Editing a nanobody against an ACT domain-containing protein

The target was an ACT domain-containing protein from the TACK group of archaea, possibly one domain of a longer chain.

Target sequence: MAAIPKLIDILRKFGTLESLIISDAVTADGERINCVEVKMRMKEGVRIEDLLVLLKMNGFNVESFSKRGLKVKIVVTD

Starting nanobody (VHH, 113 residues): EVQLVESGGGVVQPGGSLRLSCVASRIGFYIATMAWYRQTPGNQRDWLATIDRFGSTTYADSVKGRFTVSRDNAKNTVYLQMNSLRPEDTALYYCRDRLGRYWGQGTLVTVSS

Predicted structure:
Amino acid sequence: MAAIPKLIDILRKFGTLESLIISDAVTADGERINCVEVKMRMKEGVRIEDLLVLLKMNGFNVESFSKRGLKVKIVVTD
Amino acid sequence: EVQLVESGGGVVQPGGSLRLSCVASRIGFYIATMAWYRQTPGNQRDWLATIDRFGSTTYADSVKGRFTVSRDNAKNTVYLQMNSLRPEDTALYYCRDRLGRYWGQGTLVTVSS
Repeated sequence: MAAIPKLIDILRKFGTLESLIISDAVTADGERINCVEVKMRMKEGVRIEDLLVLLKMNGFNVESFSKRGLKVKIVVTD
Repeated sequence: EVQLVESGGGVVQPGGSLRLSCVASRIGFYIATMAWYRQTPGNQRDWLATIDRFGSTTYADSVKGRFTVSRDNAKNTVYLQMNSLRPEDTALYYCRDRLGRYWGQGTLVTVSS
């Protein structure tokens, strides 16, 4: 996924990356999809919606997003 | 980990309708692309429909025009409206996070006279 540097730049505006793993996910019907799994800690006071909008505007499709406290897991495809 | 619970299955005559529900339990904020599947005994699970977090949908050809997926994000619930049901729609129905790894127990739909 050639857009990894741009993804990192965006994510850093909203917090600190803890891990970024490039992997292949397999849908239940066997389709192989390249994805990026990100775990990060968000800054206090930032809005989730702003991050999700900025990711979409830059061509990243957010497949899932979860947040508990400041800890965030994001799965992204392009 | 998010758990998904399917419900709304039952017995219906050919040409009938059912609405299935898929409720996500959550431990905080959660949103994902969700998908519906079905399985008959001895066969692989078949994909039926996908709905993204914005409500945009795609459908398998076998159900296009008869099935409709919708979602209510405030309730963490996804629905499958099934119309014009046929005996071949008899199956165990599942919902899942599209890129998730775990299956619920499903909800049984039986279409017979």

The site on the target comprised a strand running from Asn61 to Lys67, further strand residues including Ala25, Thr27, Ile33 and Thr77, the loop residue Ala28, and a helix face bearing Glu49, Leu52, Val53 and Lys56. Numbering is sequential along each chain and follows no antibody scheme.

All structures and binding outcomes here were model predictions, and experiments might disagree. Each trial edited the best design so far, the incumbent, and was judged against it.

1. The first edit was p.Thr33Arg in CDR1, where the threonine made a backbone hydrogen bond with target Glu63. The variant was predicted to bind better and became the incumbent. Arg33 kept that bond, formed a salt bridge with Glu63 and lay against target Asn61. The neighbouring loop contacts also shifted, with binder Gly28 and Tyr30 gaining backbone bonds to target Lys67 and Phe65, respectively. Both the charge pairing and this rearrangement may have helped.

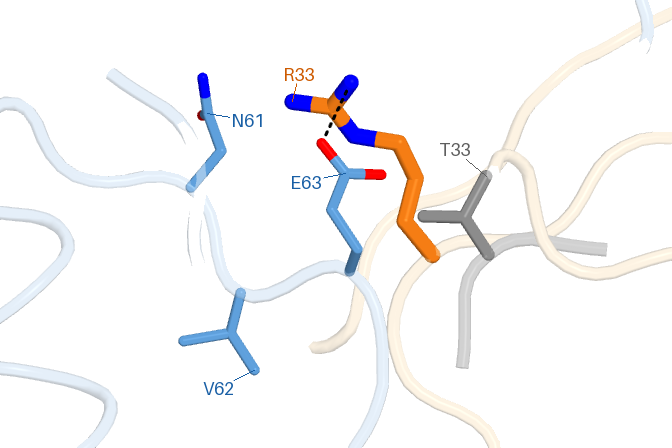
The p.Thr33Arg edit beside target Asn61, Val62 and Glu63, with the old side chain gray, the new one orange and target residues blue. Throughout, dashed lines are the polar contacts of just the one model drawn; the text follows the consensus of the predictions, so the two can differ.

2. Next, p.Arg33Glu reversed the charge of the residue paired with target Glu63. The modelled interface deteriorated, and Arg33 stayed. Glu33 only grazed Glu63, with neither salt bridge nor backbone bond, and binder Asp52 lost its salt bridge to target Lys56. Repulsion between the two glutamates was the likely cause.

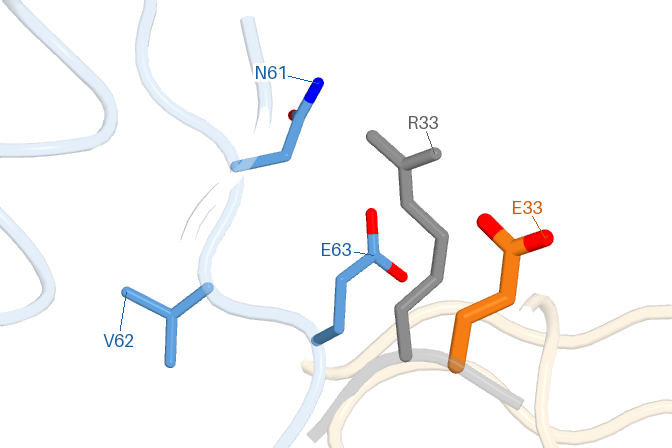
The p.Arg33Glu edit beside target Asn61, Val62 and Glu63.

3. The pair p.Gly28Met/p.Tyr30Ala changed two CDR1 residues. Gly28 had a backbone bond to target Lys67, while Tyr30 had one to target Phe65 and rested against both residues. The variant was predicted to bind worse and was dropped. It could not be placed reliably on the target, so its contacts were unknown. Losing either the aromatic ring or glycine's flexibility could have been responsible.

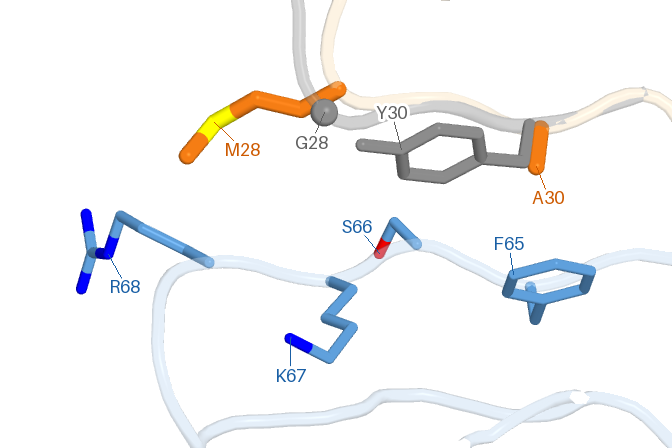
The p.Gly28Met/p.Tyr30Ala edits with target Phe65, Ser66, Lys67 and Arg68.

4. In p.Gly28Asn/p.Ala32Pro, the same glycine was replaced along with a CDR1 alanine touching target Val62 and Ser64. The modelled interface improved greatly, and both edits were carried forward. Asn28 kept the backbone bond to Lys67, and Pro32 extended its contacts to Phe65. Binder Arg53 gained contact with target Leu52, and binder Arg98 a hydrogen bond to target Thr77, although Arg33 lost its salt bridge and backbone bond to Glu63. Proline may have stiffened the loop while adding nonpolar contact, but neither edit was tested alone.

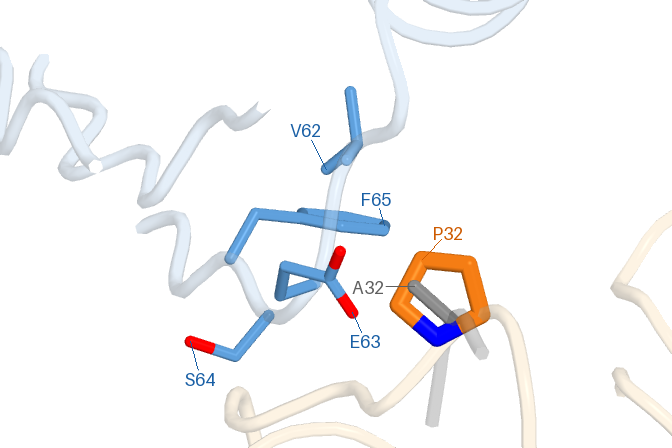
The p.Ala32Pro edit against the target strand from Val62 to Phe65.

5. In CDR3, p.Leu99Val shortened a side chain that lay against target Ile33 and Glu63. Predicted binding was far worse, and the leucine was retained. Val99 touched the same two residues, so the contacts did not explain the loss. Perhaps the shorter, beta-branched side chain filled the space less well.

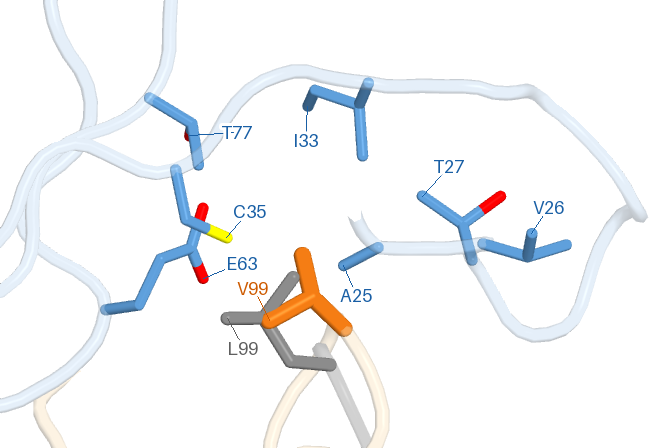
The p.Leu99Val edit among target residues including Thr27, Ile33 and Glu63.

6. The edits p.Arg53Ile/p.Leu99Tyr changed that leucine together with a CDR2 arginine, which formed a salt bridge with target Glu49 and leaned on Leu52 and Phe65. The modelled interface deteriorated sharply, leaving the incumbent in place. Ile53 touched target Leu52 and Val62 but missed Phe65 and Glu49, while Tyr99 added target Ala25 and Val75. The links from binder Asp52 to Lys56 and from binder Arg98 to Thr77 disappeared. The bulkier ring may have displaced its neighbours, though either edit could have done the damage.

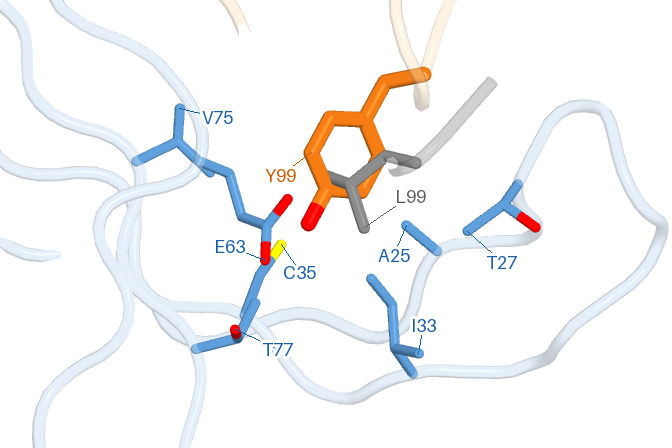
The p.Leu99Tyr edit among target residues including Ala25, Ile33, Glu63 and Val75.

7. With p.Arg53Lys, the residue contacting target Glu49, Leu52 and Phe65 kept its positive charge. This variant was predicted to bind worse and was set aside. Lys53 retained only Leu52, and binder Pro32 lost contact with target Ser64. Charge alone was apparently insufficient, perhaps because lysine lacks the flat guanidinium group that can lie against an aromatic ring.

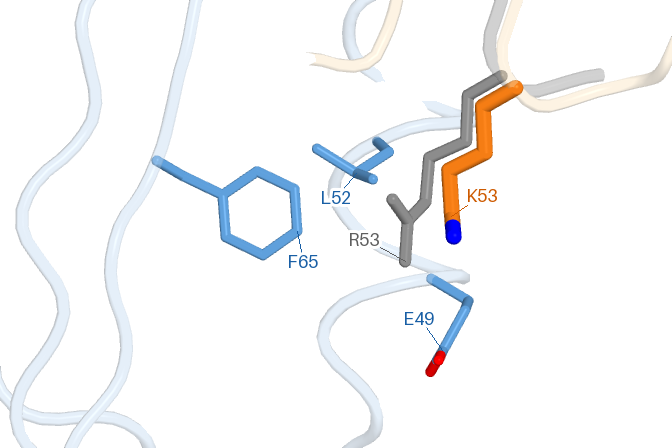
The p.Arg53Lys edit with target Glu49, Leu52 and Phe65.

8. The edit p.Arg26Thr altered a CDR1 residue that had no persistent contact with the target. Predicted binding was essentially unchanged, so the incumbent stood. Thr26 found no lasting partner either, which suggested that the position lay outside the working interface.

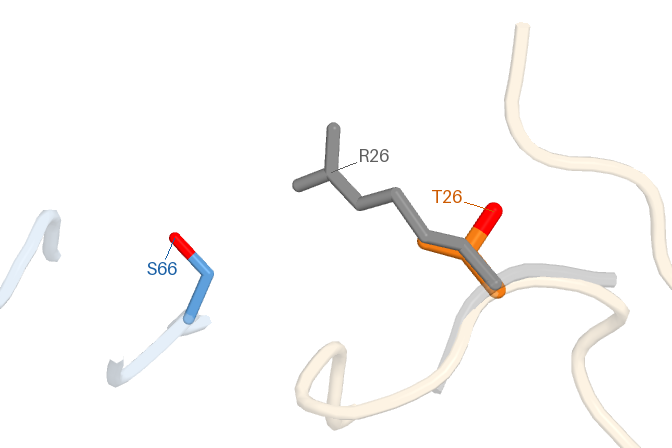
The p.Arg26Thr edit with target Ser66.

9. Back in CDR2, p.Arg53Tyr put an aromatic ring where arginine met target Glu49, Leu52 and Phe65. The modelled interface improved, making this the new incumbent. Tyr53 held Leu52 and Phe65 without the salt bridge. Elsewhere, binder Phe54 lost contact with target Lys56, and binder Arg98 lost a backbone bond to target Ala28. Covering Leu52 and Phe65 together seemed to matter more than charge, consistent with lysine and isoleucine both having missed Phe65.

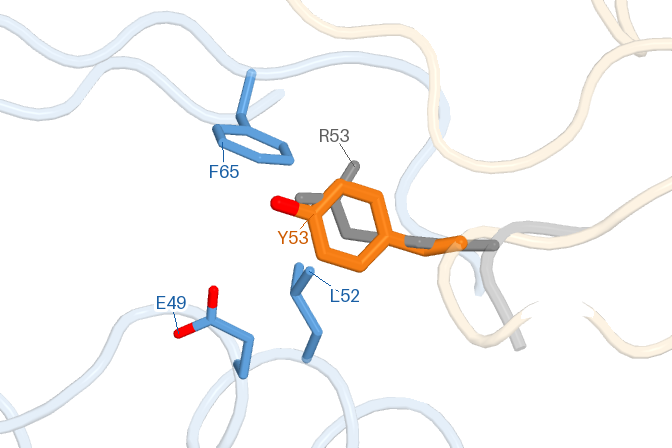
The p.Arg53Tyr edit with target Glu49, Leu52 and Phe65.

10. The pair p.Asn28Gly/p.Pro32Leu replaced the asparagine bonded to the backbone of target Lys67 and the proline resting on Val62, Ser64 and Phe65. The result was predicted to bind far worse, and neither edit was kept. Gly28 preserved the backbone bond. Leu32 added contact with target Leu52 and a backbone bond to Glu63, but binder Tyr53 came away from Phe65. The leucine may have competed with Tyr53 for space, although this trial could not separate the two edits.

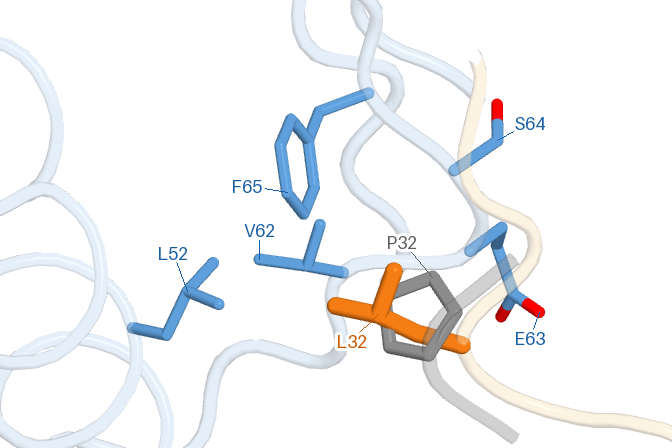
The p.Pro32Leu edit with target Leu52 and the strand from Val62 to Phe65.

11. In p.Ile31Lys/p.Arg98Tyr, the CDR1 isoleucine had only brushed target Glu63 and Ser64, whereas the CDR3 arginine had touched Asn61, paired with Glu63 and hydrogen-bonded to Thr77. The modelled interface deteriorated markedly, and the incumbent remained. Lys31 lay against Ser64, while Tyr98 met target Thr27 and Glu63 and made a backbone bond with Ala28. Binder Arg33 regained its salt bridge to Glu63. Loss of Arg98's polar links was a plausible cause, but a cost from Lys31 could not be excluded.

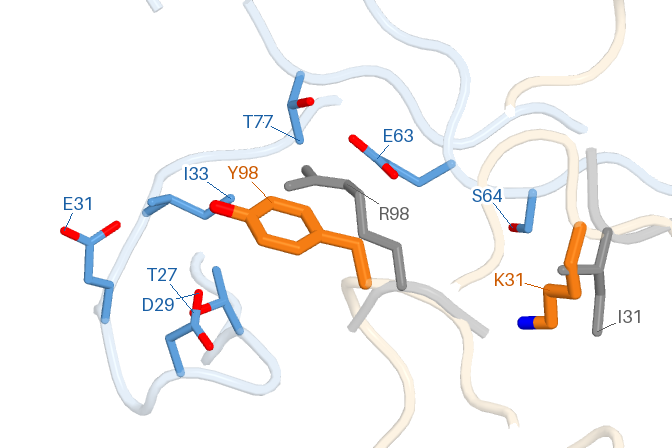
The p.Ile31Lys/p.Arg98Tyr edits among target residues including Thr27, Glu63, Ser64 and Thr77.

12. The edits p.Tyr53Arg/p.Leu99Phe exchanged the tyrosine on target Leu52 and Phe65 and the leucine that by then lay on target Thr27 and Glu63. Predicted binding fell steeply, and the pair was discarded. No dependable binding arrangement emerged, so there were no contacts to interpret. Undoing trial 9 presumably cost something, and phenylalanine may have fitted poorly at position 99.

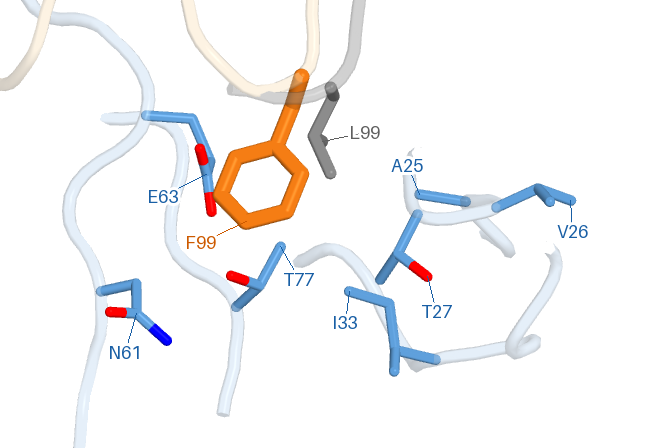
The p.Leu99Phe edit, laid onto the earlier design's pose, near target Thr27, Ile33 and Glu63.

13. On its own, p.Leu99Ala trimmed the side chain touching target Thr27 and Glu63 to a methyl group. The variant was predicted to bind far worse, so Leu99 stayed. Ala99 reached only Glu63, and binder Asp97 came close to that like-charged residue, while framework Trp103 gained contact with target Ala28. Together with the valine result, this suggested that the space needed leucine's length.

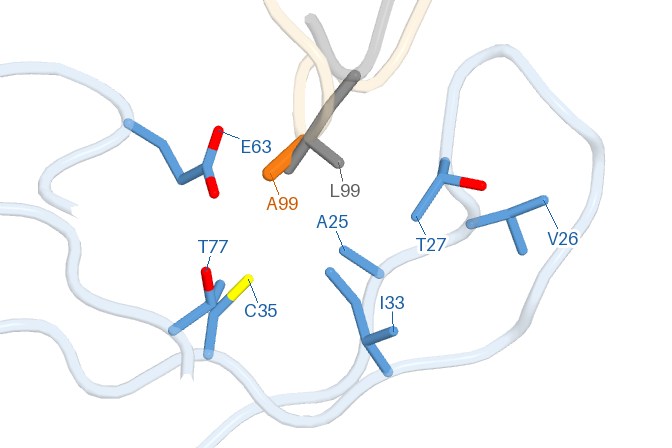
The p.Leu99Ala edit among target residues including Ala25, Thr27, Ile33 and Glu63.

14. The combination p.Ile31His/p.Arg98Asn revisited the isoleucine that skimmed target Glu63 and Ser64 and the arginine that engaged Asn61, Glu63 and Thr77. A large deterioration of the modelled interface followed, and the incumbent was kept. His31 scarcely reached Glu63, while Asn98 turned to target Thr27 and the Ala28 backbone. Binder Arg33 again paired with Glu63. As in trial 11, that bridge apparently could not make up for losing Arg98, though position 31 had also changed both times.

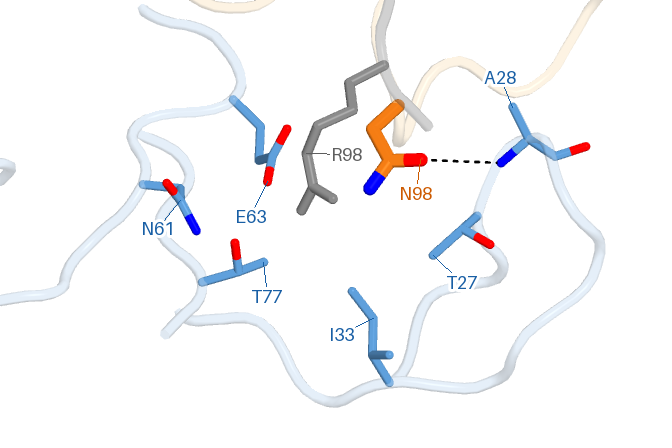
The p.Arg98Asn edit among target residues including Thr27, Ala28, Glu63 and Thr77.

15. The edit p.Phe29Tyr added a hydroxyl to the CDR1 ring resting on target Ser64. The variant was predicted to bind far worse and went no further. Tyr29 kept the contact and added a hydrogen bond to Ser64, while binder Arg98 traded its bond to target Thr77 for a backbone bond to Ala28. These changes did not readily explain so large a loss, although stripping water from a hydroxyl can cost more than a new bond repays.

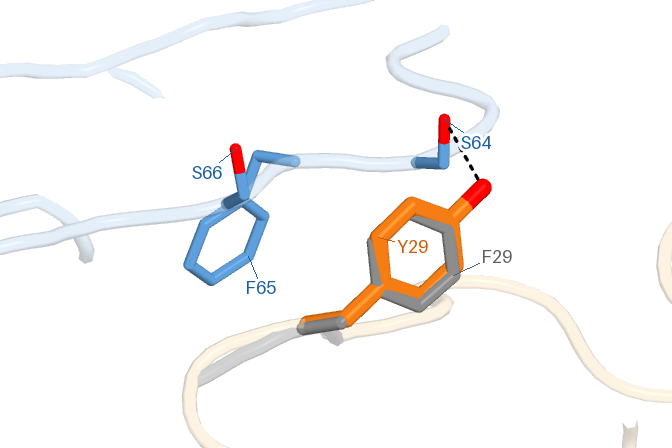
The p.Phe29Tyr edit beside target Ser64, Phe65 and Ser66.

16. In CDR2, p.Asp52Glu lengthened the acidic side chain paired with target Lys56. The modelled interface was about as good as before, and Asp52 remained. Glu52 formed the same salt bridge, so the flexible lysine probably accommodated either length.

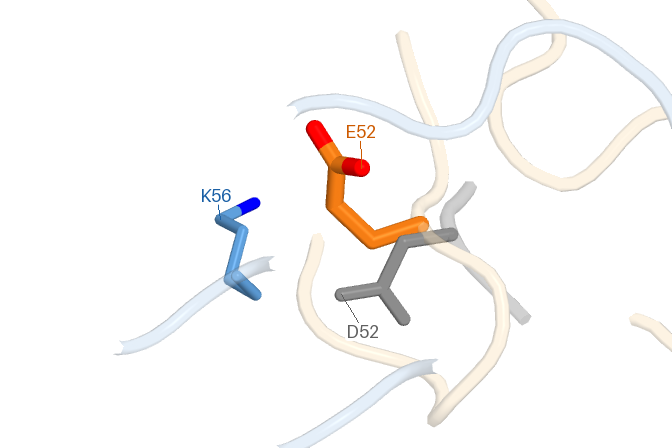
The p.Asp52Glu edit with target Lys56.

17. The single edit p.Pro32Leu replaced the proline on target Val62, Ser64 and Phe65, leaving binder Asn28 intact. The modelled interface deteriorated severely, and the proline was kept. As in trial 10, Leu32 reached target Leu52 and bonded to the Glu63 backbone, while binder Tyr53 lost Phe65. Leucine alone was therefore enough to cause a large predicted loss, probably by crowding Tyr53 or loosening the loop.

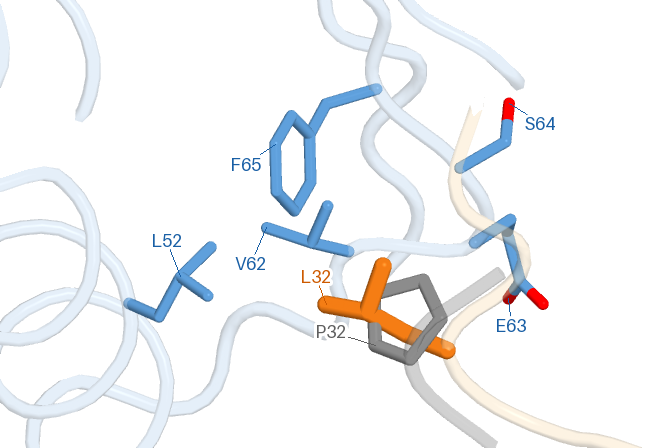
The p.Pro32Leu edit beside target Leu52, Val62, Glu63, Ser64 and Phe65.

The best design overall came from trial 9 and carried p.Gly28Asn/p.Ala32Pro/p.Thr33Arg/p.Arg53Tyr. It was predicted to bind far better than the starting nanobody, and its interface was modelled with confidence.

Final sequence: EVQLVESGGGVVQPGGSLRLSCVASRINFYIPRMAWYRQTPGNQRDWLATIDYFGSTTYADSVKGRFTVSRDNAKNTVYLQMNSLRPEDTALYYCRDRLGRYWGQGTLVTVSS

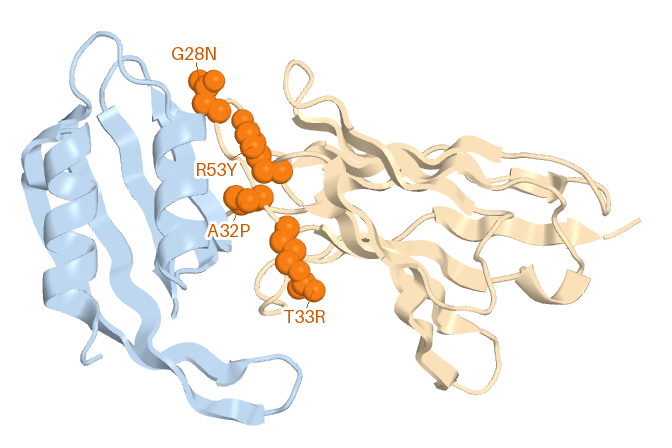
The whole final complex, with the target pale blue, the binder pale orange and side chains that differ from the start as orange spheres.

The predictions favored a binder whose CDR1 followed the target strand, with backbone bonds from Asn28 to target Lys67 and from Tyr30 to target Phe65. Binder Phe29 rested on Ser64, and a compact proline at position 32 covered Val62, Ser64 and Phe65. At binder position 33, arginine was preferred to threonine or glutamate, although its salt bridge did not persist in the final model.

In CDR2, the predictions favored tyrosine at position 53 spanning target Leu52 and Phe65, with either acidic residue at 52 facing target Lys56. Binder Phe54 lay on the target helix but was never varied. In CDR3, they favored leucine at 99 against target Thr27 and Glu63 and, on the evidence of paired edits only, arginine at 98 linking Glu63 and Thr77.

The binder substitutions to avoid, by these predictions, were tyrosine at 29, leucine at 32, glutamate at 33, lysine at 53 and smaller side chains at 99. Aromatic residues at 99 also fared badly, though always alongside another edit. Extra contacts were a poor guide by themselves, since several variants gained them while disturbing existing ones and were predicted to bind far worse.